# Substitutions in a minibinder against a TrmH family RNA methyltransferase

The binder covered a surface made of several loops, one side of a helix and a few strand residues, with a mixture of charged, polar and hydrophobic side chains. This surface belonged to a TrmH family RNA methyltransferase from Actinomycetes.

Target sequence: MDTLQRRSIVVIAHNLRSVHNVGSLLRTGEVFAIDSVHVTGFTPYPAHPGDERDPKLRDRQTRQMAKAAAGAERTMPFERHPDVFALLDALGHKGYTVAGLEIDPEAVTLTGYTPPSKVALLLGDEVSGITPELRERCDVLLRIPTYGRKEALNVSVAAGIALHSLREGGASG

Starting binder, 63 residues: QLPPKPLDPKQVSGHLNYLEELSKEDKEKAKEYAKEFKKAVKESGEEVDPDWVEDAIEFILNR

This is the structural model for those sequences.
């Protein structure tokens, strides 16, 4: 291995609703040393230079996010991309595999997945998940096997499990 | 035209996308739609965070 060989991992947080979940995701991303969190659509995000939001709403979101992010809102690289499809095109041109995290029983189980060298983990809306149109743009759908009666994990918890697996997964080649 | 009542929580992002497109065409109609959309969210009794919706609407209308 080179001095520090790591799989390139980014997260796409598309239309997440909860400021707390985004804050948790930023913290989790920092802990696993992913390259970036891409916030798309209407996902909340922390204050940034050139922020056009109403200062009252911007500051409220940033303060709420900081409670969960524990400083990662300032240290985890993030980018805002309103158009998720343009982002997917750009990532594809950079060689990223887009992996959607879903509960679809026909999705590839996370434990049986060998991640490639560049992975973009796509997370969807906490309520509606990843839309059919976005699913068609994913190179693979991943699921976390569950054994209880609950349908799905909280999205930030699911992301943490997936990021751990992707970070610790076998070599891409 | 107007958002349905009760509002389906799975369609909220779709309504926001519609509002965004409408705001590019006719900002006054977009403001009217947003007003009714906020009202529908409040009245739905669904697990839709009204603060999140209001923040998204402000972003769409004020850029």
């Amino acid at each position: 291995m080179d001095t520090l060989q790591r799989r390139s991992i980014v997260v796409i947080a598309h239309n997440l609703r909860s400021v707390h979940n985004v804050g948790s995701l930023l913290r989790t991303g920092e802990v696993f040393a992913i390259d970036s969190v891409h916030v798309t659509g209407f996902t909340p995000y922390p204050a940034h230079p050139g922020d056009e939001r109403d200062p009252k709403l911007r500051d409220r979101q940033t303060r709420q996010m900081a409670k969960a992010a524990a400083g990662a809102e300032r240290t985890m690289p993030f980018e805002r991309h309103p158009d998720v499809f343009a982002l997917l095109d750009a990532l594809g041109h950079k060689g990223y595999t887009v992996a959607g995290l879903e509960i679809d029983p026909e999705a590839v189980t996370l434990t049986g997945y060998t991640p490639p060298s560049k992975v973009a983990l796509l997370l969807g809306d906490e309520v509606s998940g990843i839309t059919p149109e976005l699913r068609e743009r994913c190179d693979v759908l991943l699921r976390i096997p569950t054994y209880g009666r609950k349908e799905a994990l909280n999205v930030s918890v699911a992301a943490g499990i997936a990021l751990h697996s992707l970070r610790e997964g076998g070599a891409s080649g | 035209q107007l958002p349905p009542k009760p509002l389906d929580p799975k369609q909220v992002s779709g309504h926001l996308n519609y509002l965004e497109e409408l705001s590019k065409e006719d900002k006054e109609k977009a403001k009217e739609y947003a007003k009714e959309f906020k009202k529908a969210v409040k009245e739905s009794g669904e697990e839709v965070d009204p603060d999140w919706v209001e923040d998204a609407i402000e972003f769409i209308l004020n850029r």

All structures and binding effects described here came from computation, not from measurement. The starting binder had no reliably predicted position on the target. At each step, substitutions chosen by a script were made in the best design so far, and the variant was compared with that design.

Step 1. S13T+R63Q raised computed binding and was carried forward. The binder now took a defined position, with T13 in its first helix lying against target F42 and hydrogen bonding to target D125. The terminal Q63 made no lasting contact. Threonine keeps serine's hydroxyl and adds a methyl group, which may have suited this partly aromatic, partly polar spot, but neither substitution was tested alone.

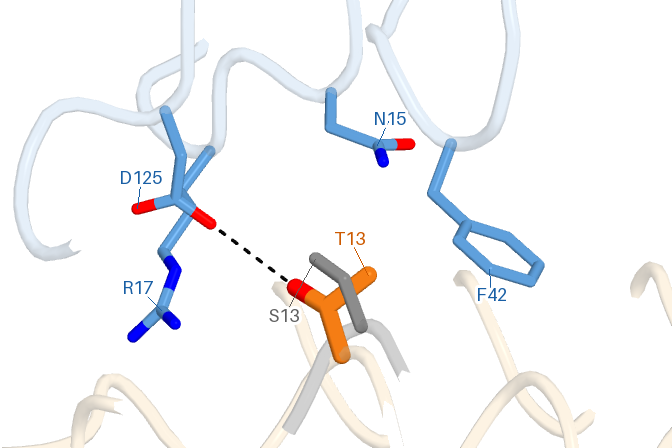
S13T beside target N15, R17, F42 and D125, with the old side chain in gray, the new one in orange and target residues in blue. The close-ups each come from a single predicted structure, whose polar contacts are dashed; the description keeps to bonds found in a majority of the models.

Step 2. With L16V, computed binding fell sharply. Binder L16, in the first helix, had rested against target F42, and the variant could not be placed reliably. Valine is shorter than leucine and less favorable in helices, and either property may have mattered.

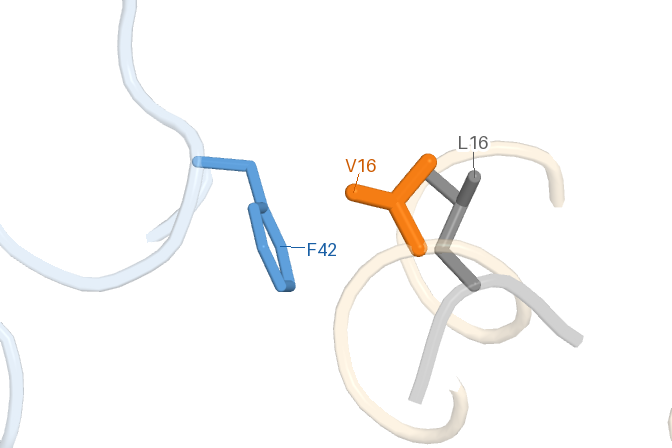
L16V beside target F42.

Step 3. K10Q+F59D sent computed binding far down, leaving no dependable binding position. Binder K10 had only grazed target V127 and S128, whereas F59, in the third helix, had lain against target R80. An aspartate might in principle pair with that arginine, but no such benefit was evident in this combination.

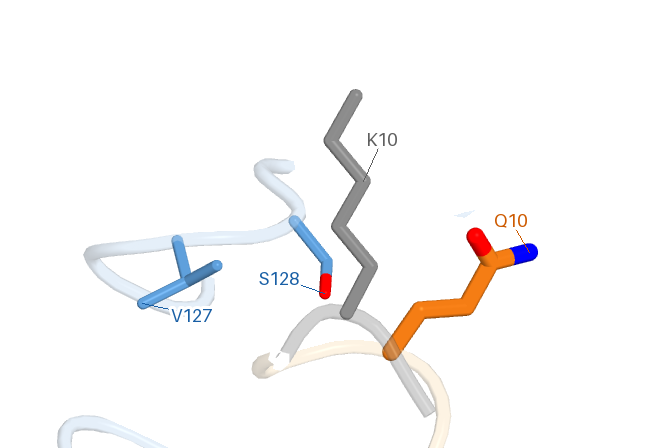
K10Q, overlaid on the earlier design's pose, with target V127 and S128.

Step 4. Computed binding dropped steeply with I60E. Binder I60 had contacted target F42 from the third helix, and the variant had no settled placement. A charged carboxylate was probably a poor replacement for a hydrocarbon side chain next to that ring.

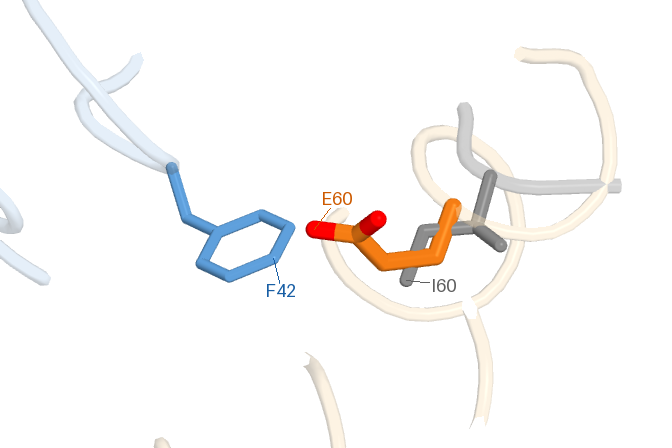
I60E, overlaid on the earlier design's pose, with target F42.

Step 5. T13D lowered computed binding and left the binder's position uncertain. The threonine had touched target F42 and hydrogen bonded to target D125. Aspartate offers neither the methyl nor the hydroxyl, and its charge may have been repelled by D125.

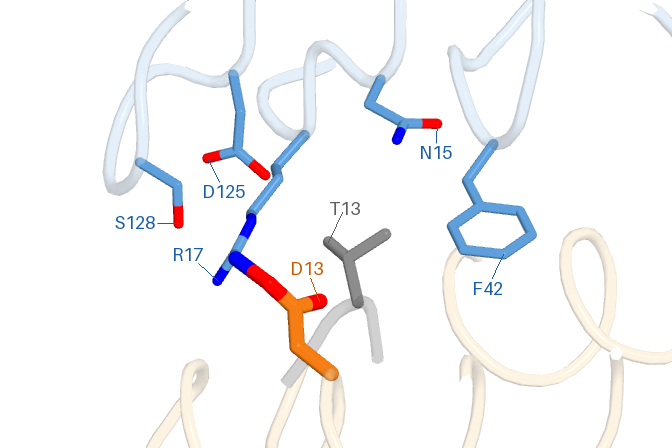
T13D with target N15, R17, F42, D125 and S128.

Step 6. Computed binding also went down with T13D+F59E, and no clear arrangement emerged. Acids replaced both the threonine beside target F42 and D125 and the ring beside target R80. Glutamate at binder position 59 thus failed to rescue T13D, despite the nearby positive charge.

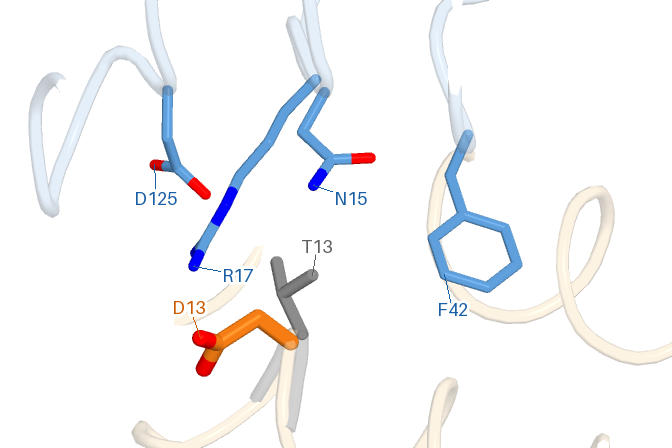
T13D, overlaid on the earlier design's pose, with target N15, R17, F42 and D125.

Step 7. F59K reduced computed binding. The binder's phenyl ring against target R80 gave way to a flexible cation, and the complex became poorly defined. Loss of nonpolar contact and repulsion from the arginine were both plausible causes.

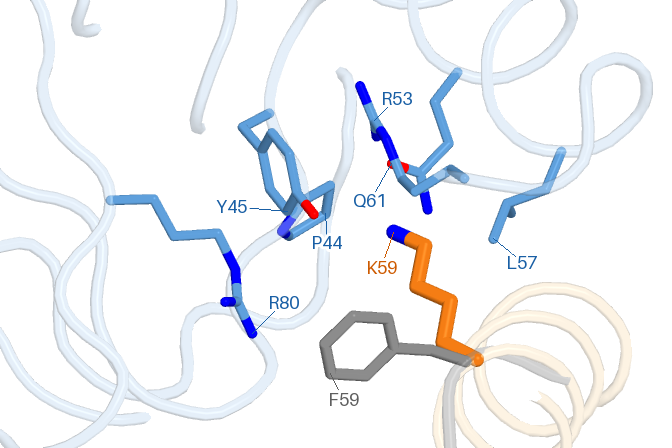
F59K, overlaid on the earlier design's pose, with target residues including Y45, R53, L57 and R80.

Step 8. Under L16A+F59R, computed binding declined. The pair trimmed a side chain touching target F42 and put a positive charge where the binder had met target R80, leaving no reliable placement. The contacts did not explain why the decline was milder than with L16V alone.

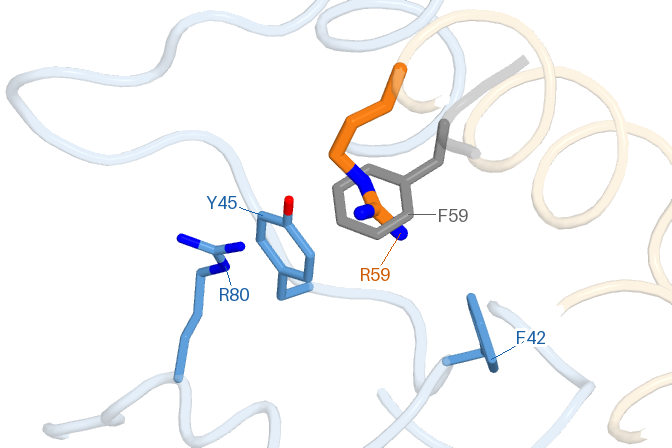
F59R with target F42, Y45 and R80.

Step 9. W52Q+F59Y produced a large fall in computed binding. Binder W52, in the third helix, had leaned on target R17 and hydrogen bonded to the backbone of target F42; the variant found no convincing position. Tyrosine preserved a ring at position 59, so loss of the indole seemed the likelier cause, although the two effects were not separated.

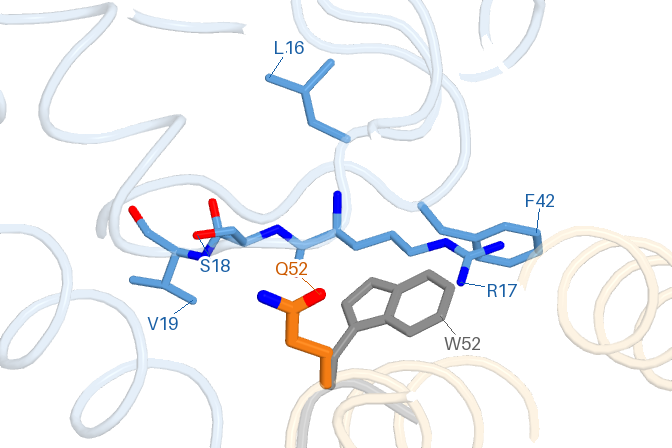
W52Q, overlaid on the earlier design's pose, with target L16, R17, S18, V19 and F42.

Step 10. F59I raised computed binding greatly and joined S13T+R63Q in the best design so far. Where phenylalanine had met target R80, isoleucine nestled against target R53 and L57. Elsewhere, binder K10, N17 and E58 gained contacts with target V127, F42 and L57, respectively. A more compact side chain that remained hydrophobic may have let both helices seat better.

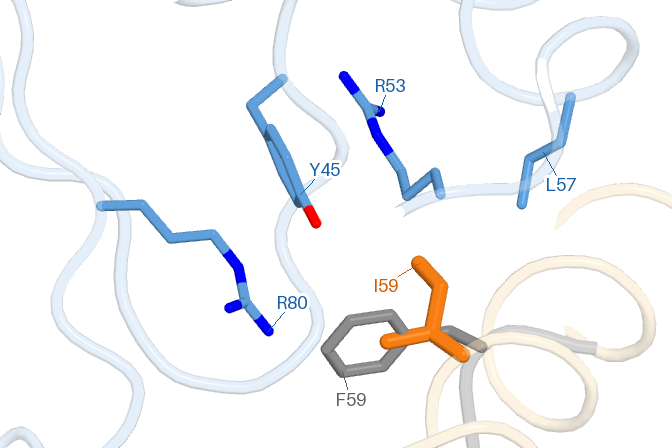
F59I with target Y45, R53, L57 and R80.

Step 11. Computed binding went far down with T13S+L16F, and the binder's placement became unclear. Binder T13 had been touching target N15 and F42 while hydrogen bonding to D125, and binder L16 had also met F42. Removing a methyl, adding a bulky ring, or both may have spoiled the fit around that phenylalanine.

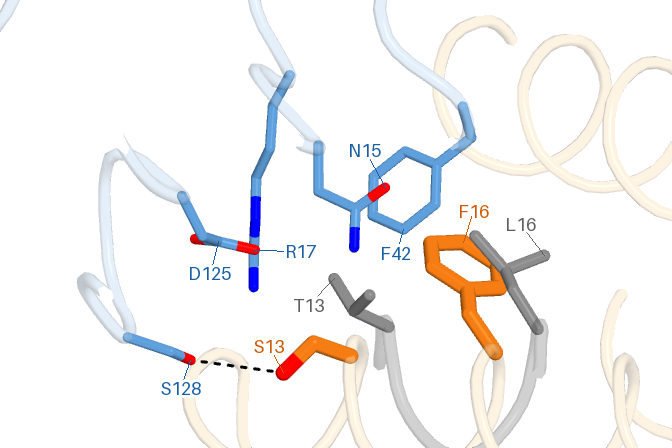
T13S+L16F with target N15, R17, F42, D125 and S128.

Step 12. W52F cut computed binding heavily. Phenylalanine still reached target R17 and touched F42, but it lacked the tryptophan's contact with target P44 and its hydrogen bond to the F42 backbone. The binder shifted: its E54 and E58 gained contacts with target L57 and R53, respectively, while its T13 left target N15 and F42. The indole's size and NH donor therefore appeared to matter beyond aromaticity alone.

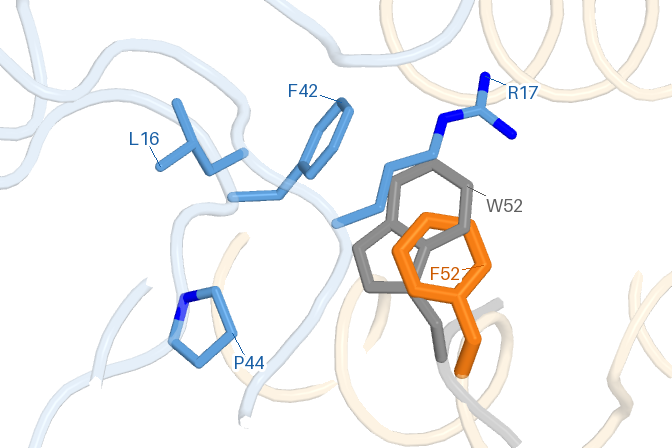
W52F with target L16, R17, F42 and P44.

Step 13. L16I+E58R brought a steep drop in computed binding, with no well-defined complex. Binder E58 had lain against target L57 and close to the like-charged target D54, so arginine could have relieved a repulsion. Any such gain was outweighed, perhaps by the β-branched isoleucine beside target F42 or by the target's own nearby arginines.

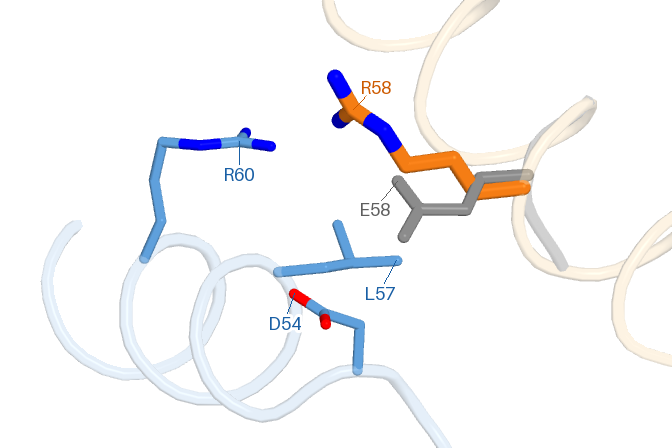
E58R, overlaid on the earlier design's pose, with target D54, L57 and R60.

Step 14. With W52D, computed binding was again much lower. Aspartate touched target R17 but kept neither the target P44 contact nor the backbone hydrogen bond. The binder moved, making some new contacts but losing the hydrogen bond from its P9 backbone to R17. An opposite charge was apparently no substitute for the indole.

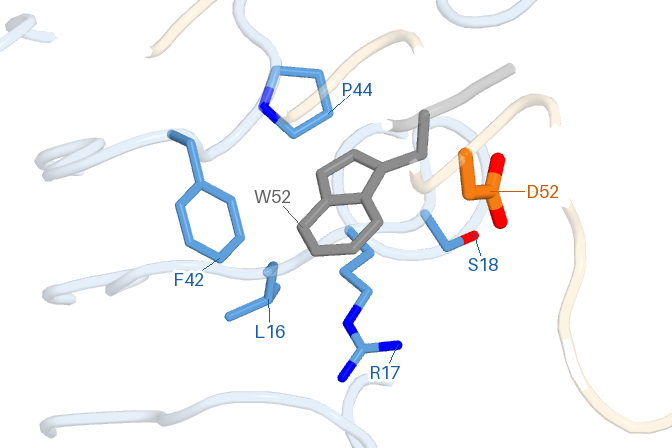
W52D with target L16, R17, S18, F42 and P44.

Step 15. D55V drove computed binding sharply down. From the third helix, binder D55 had touched target L57, formed a salt bridge with target R60 and hydrogen bonded to target Q61. Valine can make neither polar interaction, which probably explained why the variant lacked a dependable position.

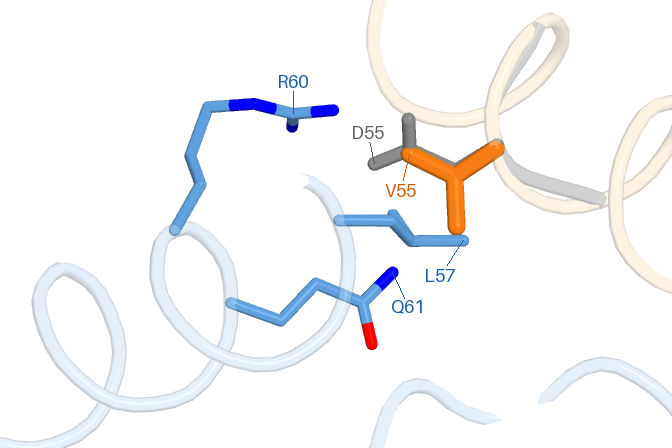
D55V, overlaid on the earlier design's pose, with target L57, R60 and Q61.

Step 16. Computed binding rose strongly with N17Y+D51E, and both substitutions were kept. Binder Y17 retained the contact with target F42 and added a hydrogen bond to target N15. Binder D51 had made no persistent contact, but glutamate, one methylene longer, lay along target R60, formed a salt bridge with it and hydrogen bonded to target Q64. Binder D49 also gained a salt bridge to target R17 and binder W52 a contact with F42, while binder K10 drew away from target V127. Longer reach plausibly helped at both sites, though their separate shares were unknown.

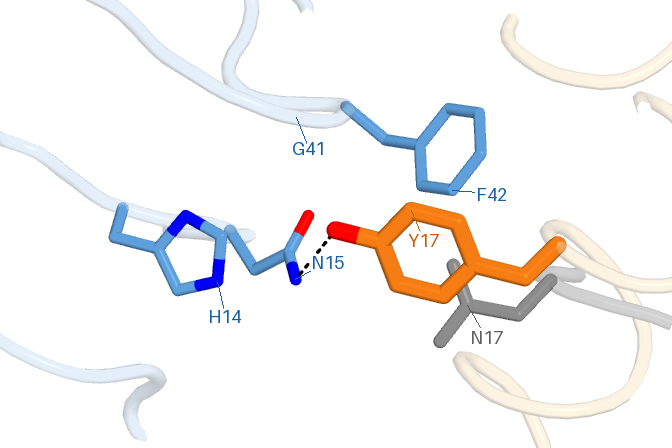
N17Y with target H14, N15, G41 and F42.

Step 17. W52L+D55G lowered computed binding by a wide margin, and the binder could no longer be placed with confidence. The pair removed the indole that had met target R17, F42 and P44, along with the carboxylate that had engaged target R60 and Q61. Glycine may also have destabilized the third helix.

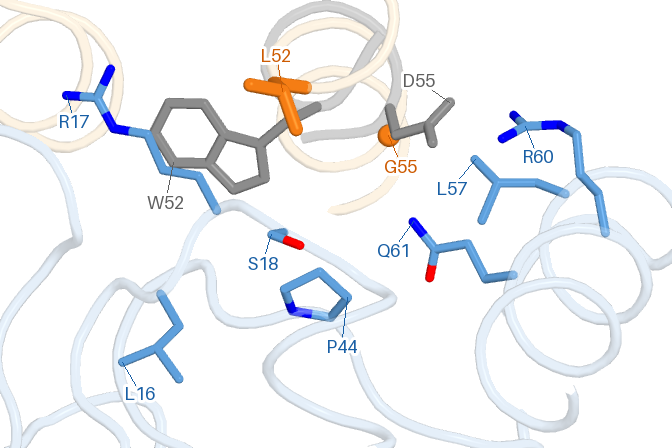
W52L+D55G, overlaid on the earlier design's pose, with target residues including R17, P44, L57, R60 and Q61.

Step 18. After K10Q+E51Y, computed binding fell far. Binder Y51 merely brushed target R60, without the glutamate's salt bridge or its hydrogen bond to target Q64, and the bridge between binder D49 and target R17 disappeared too. Binder Q10 made no lasting contact, but K10 had been marginal already, making position 51 the more likely source of the loss.

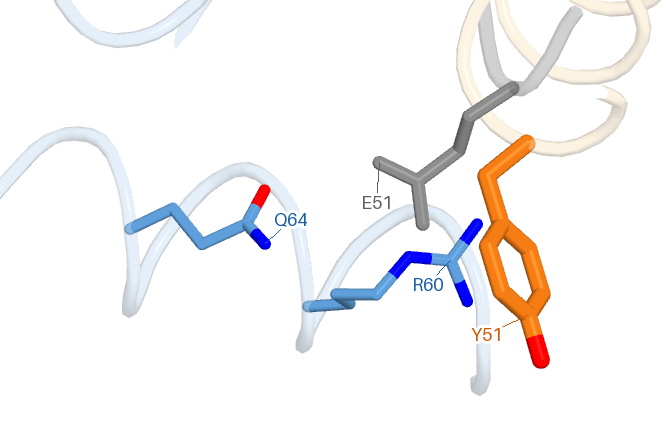
E51Y with target R60 and Q64.

Step 19. T13D, tried in this later background, took computed binding steeply down. The threonine had touched target N15 and F42 and by now hydrogen bonded to target R17. Aspartate formed a salt bridge with R17 and a hydrogen bond to target S128, but sat near the negative target D125. The binder shifted and, despite new hydrogen bonds elsewhere, lost those from its P9 backbone to R17 and from its Y17 to N15. The added salt bridge apparently did not repay the disturbed fit.

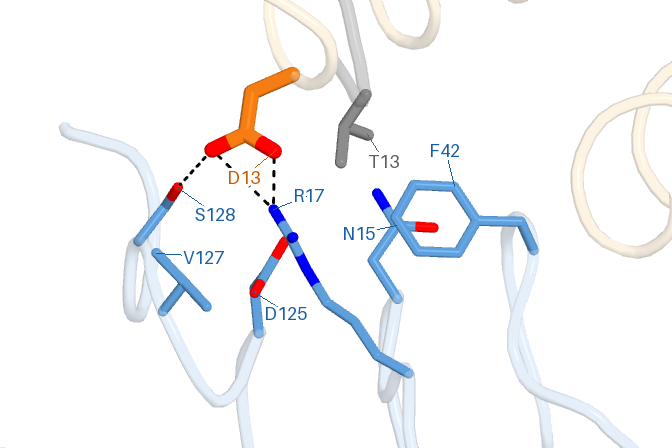
T13D with target N15, R17, F42, D125, V127 and S128.

The best design overall was that of step 16, carrying S13T+N17Y+D51E+F59I+R63Q. Its computed binding was far above that of the start, and its interface was predicted with confidence.

Final binder: QLPPKPLDPKQVTGHLYYLEELSKEDKEKAKEYAKEFKKAVKESGEEVDPEWVEDAIEIILNQ

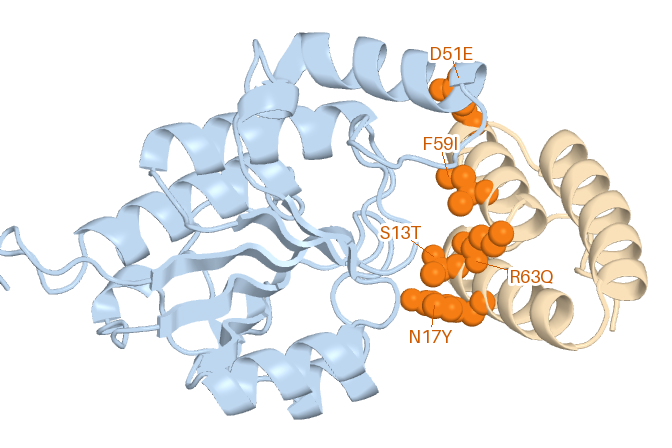
The final complex, with the target in pale blue, the binder in pale orange and side chains that differ from the start as orange spheres.

The predictions favored a binder that surrounded target F42 with closely fitting, mostly uncharged side chains: threonine at 13, leucine at 16, tyrosine at 17 and isoleucine at 60, supported by E20 and A56. They favored tryptophan at 52, which spanned target R17, F42 and P44 while hydrogen bonding to the target backbone, and a compact hydrophobic isoleucine at 59 against target R53 and L57. Around this core, they preferred acids within reach of arginines, with binder D49 facing target R17 and binder E51 and D55 facing target R60. The support for Y17 and E51 came from their joint introduction. The changes to avoid, as modelled, were aspartate at 13 near target D125, valine at 16, charged residues at 59 or 60, smaller replacements for W52, and removal of the carboxylate at 55 or, probably, at 51.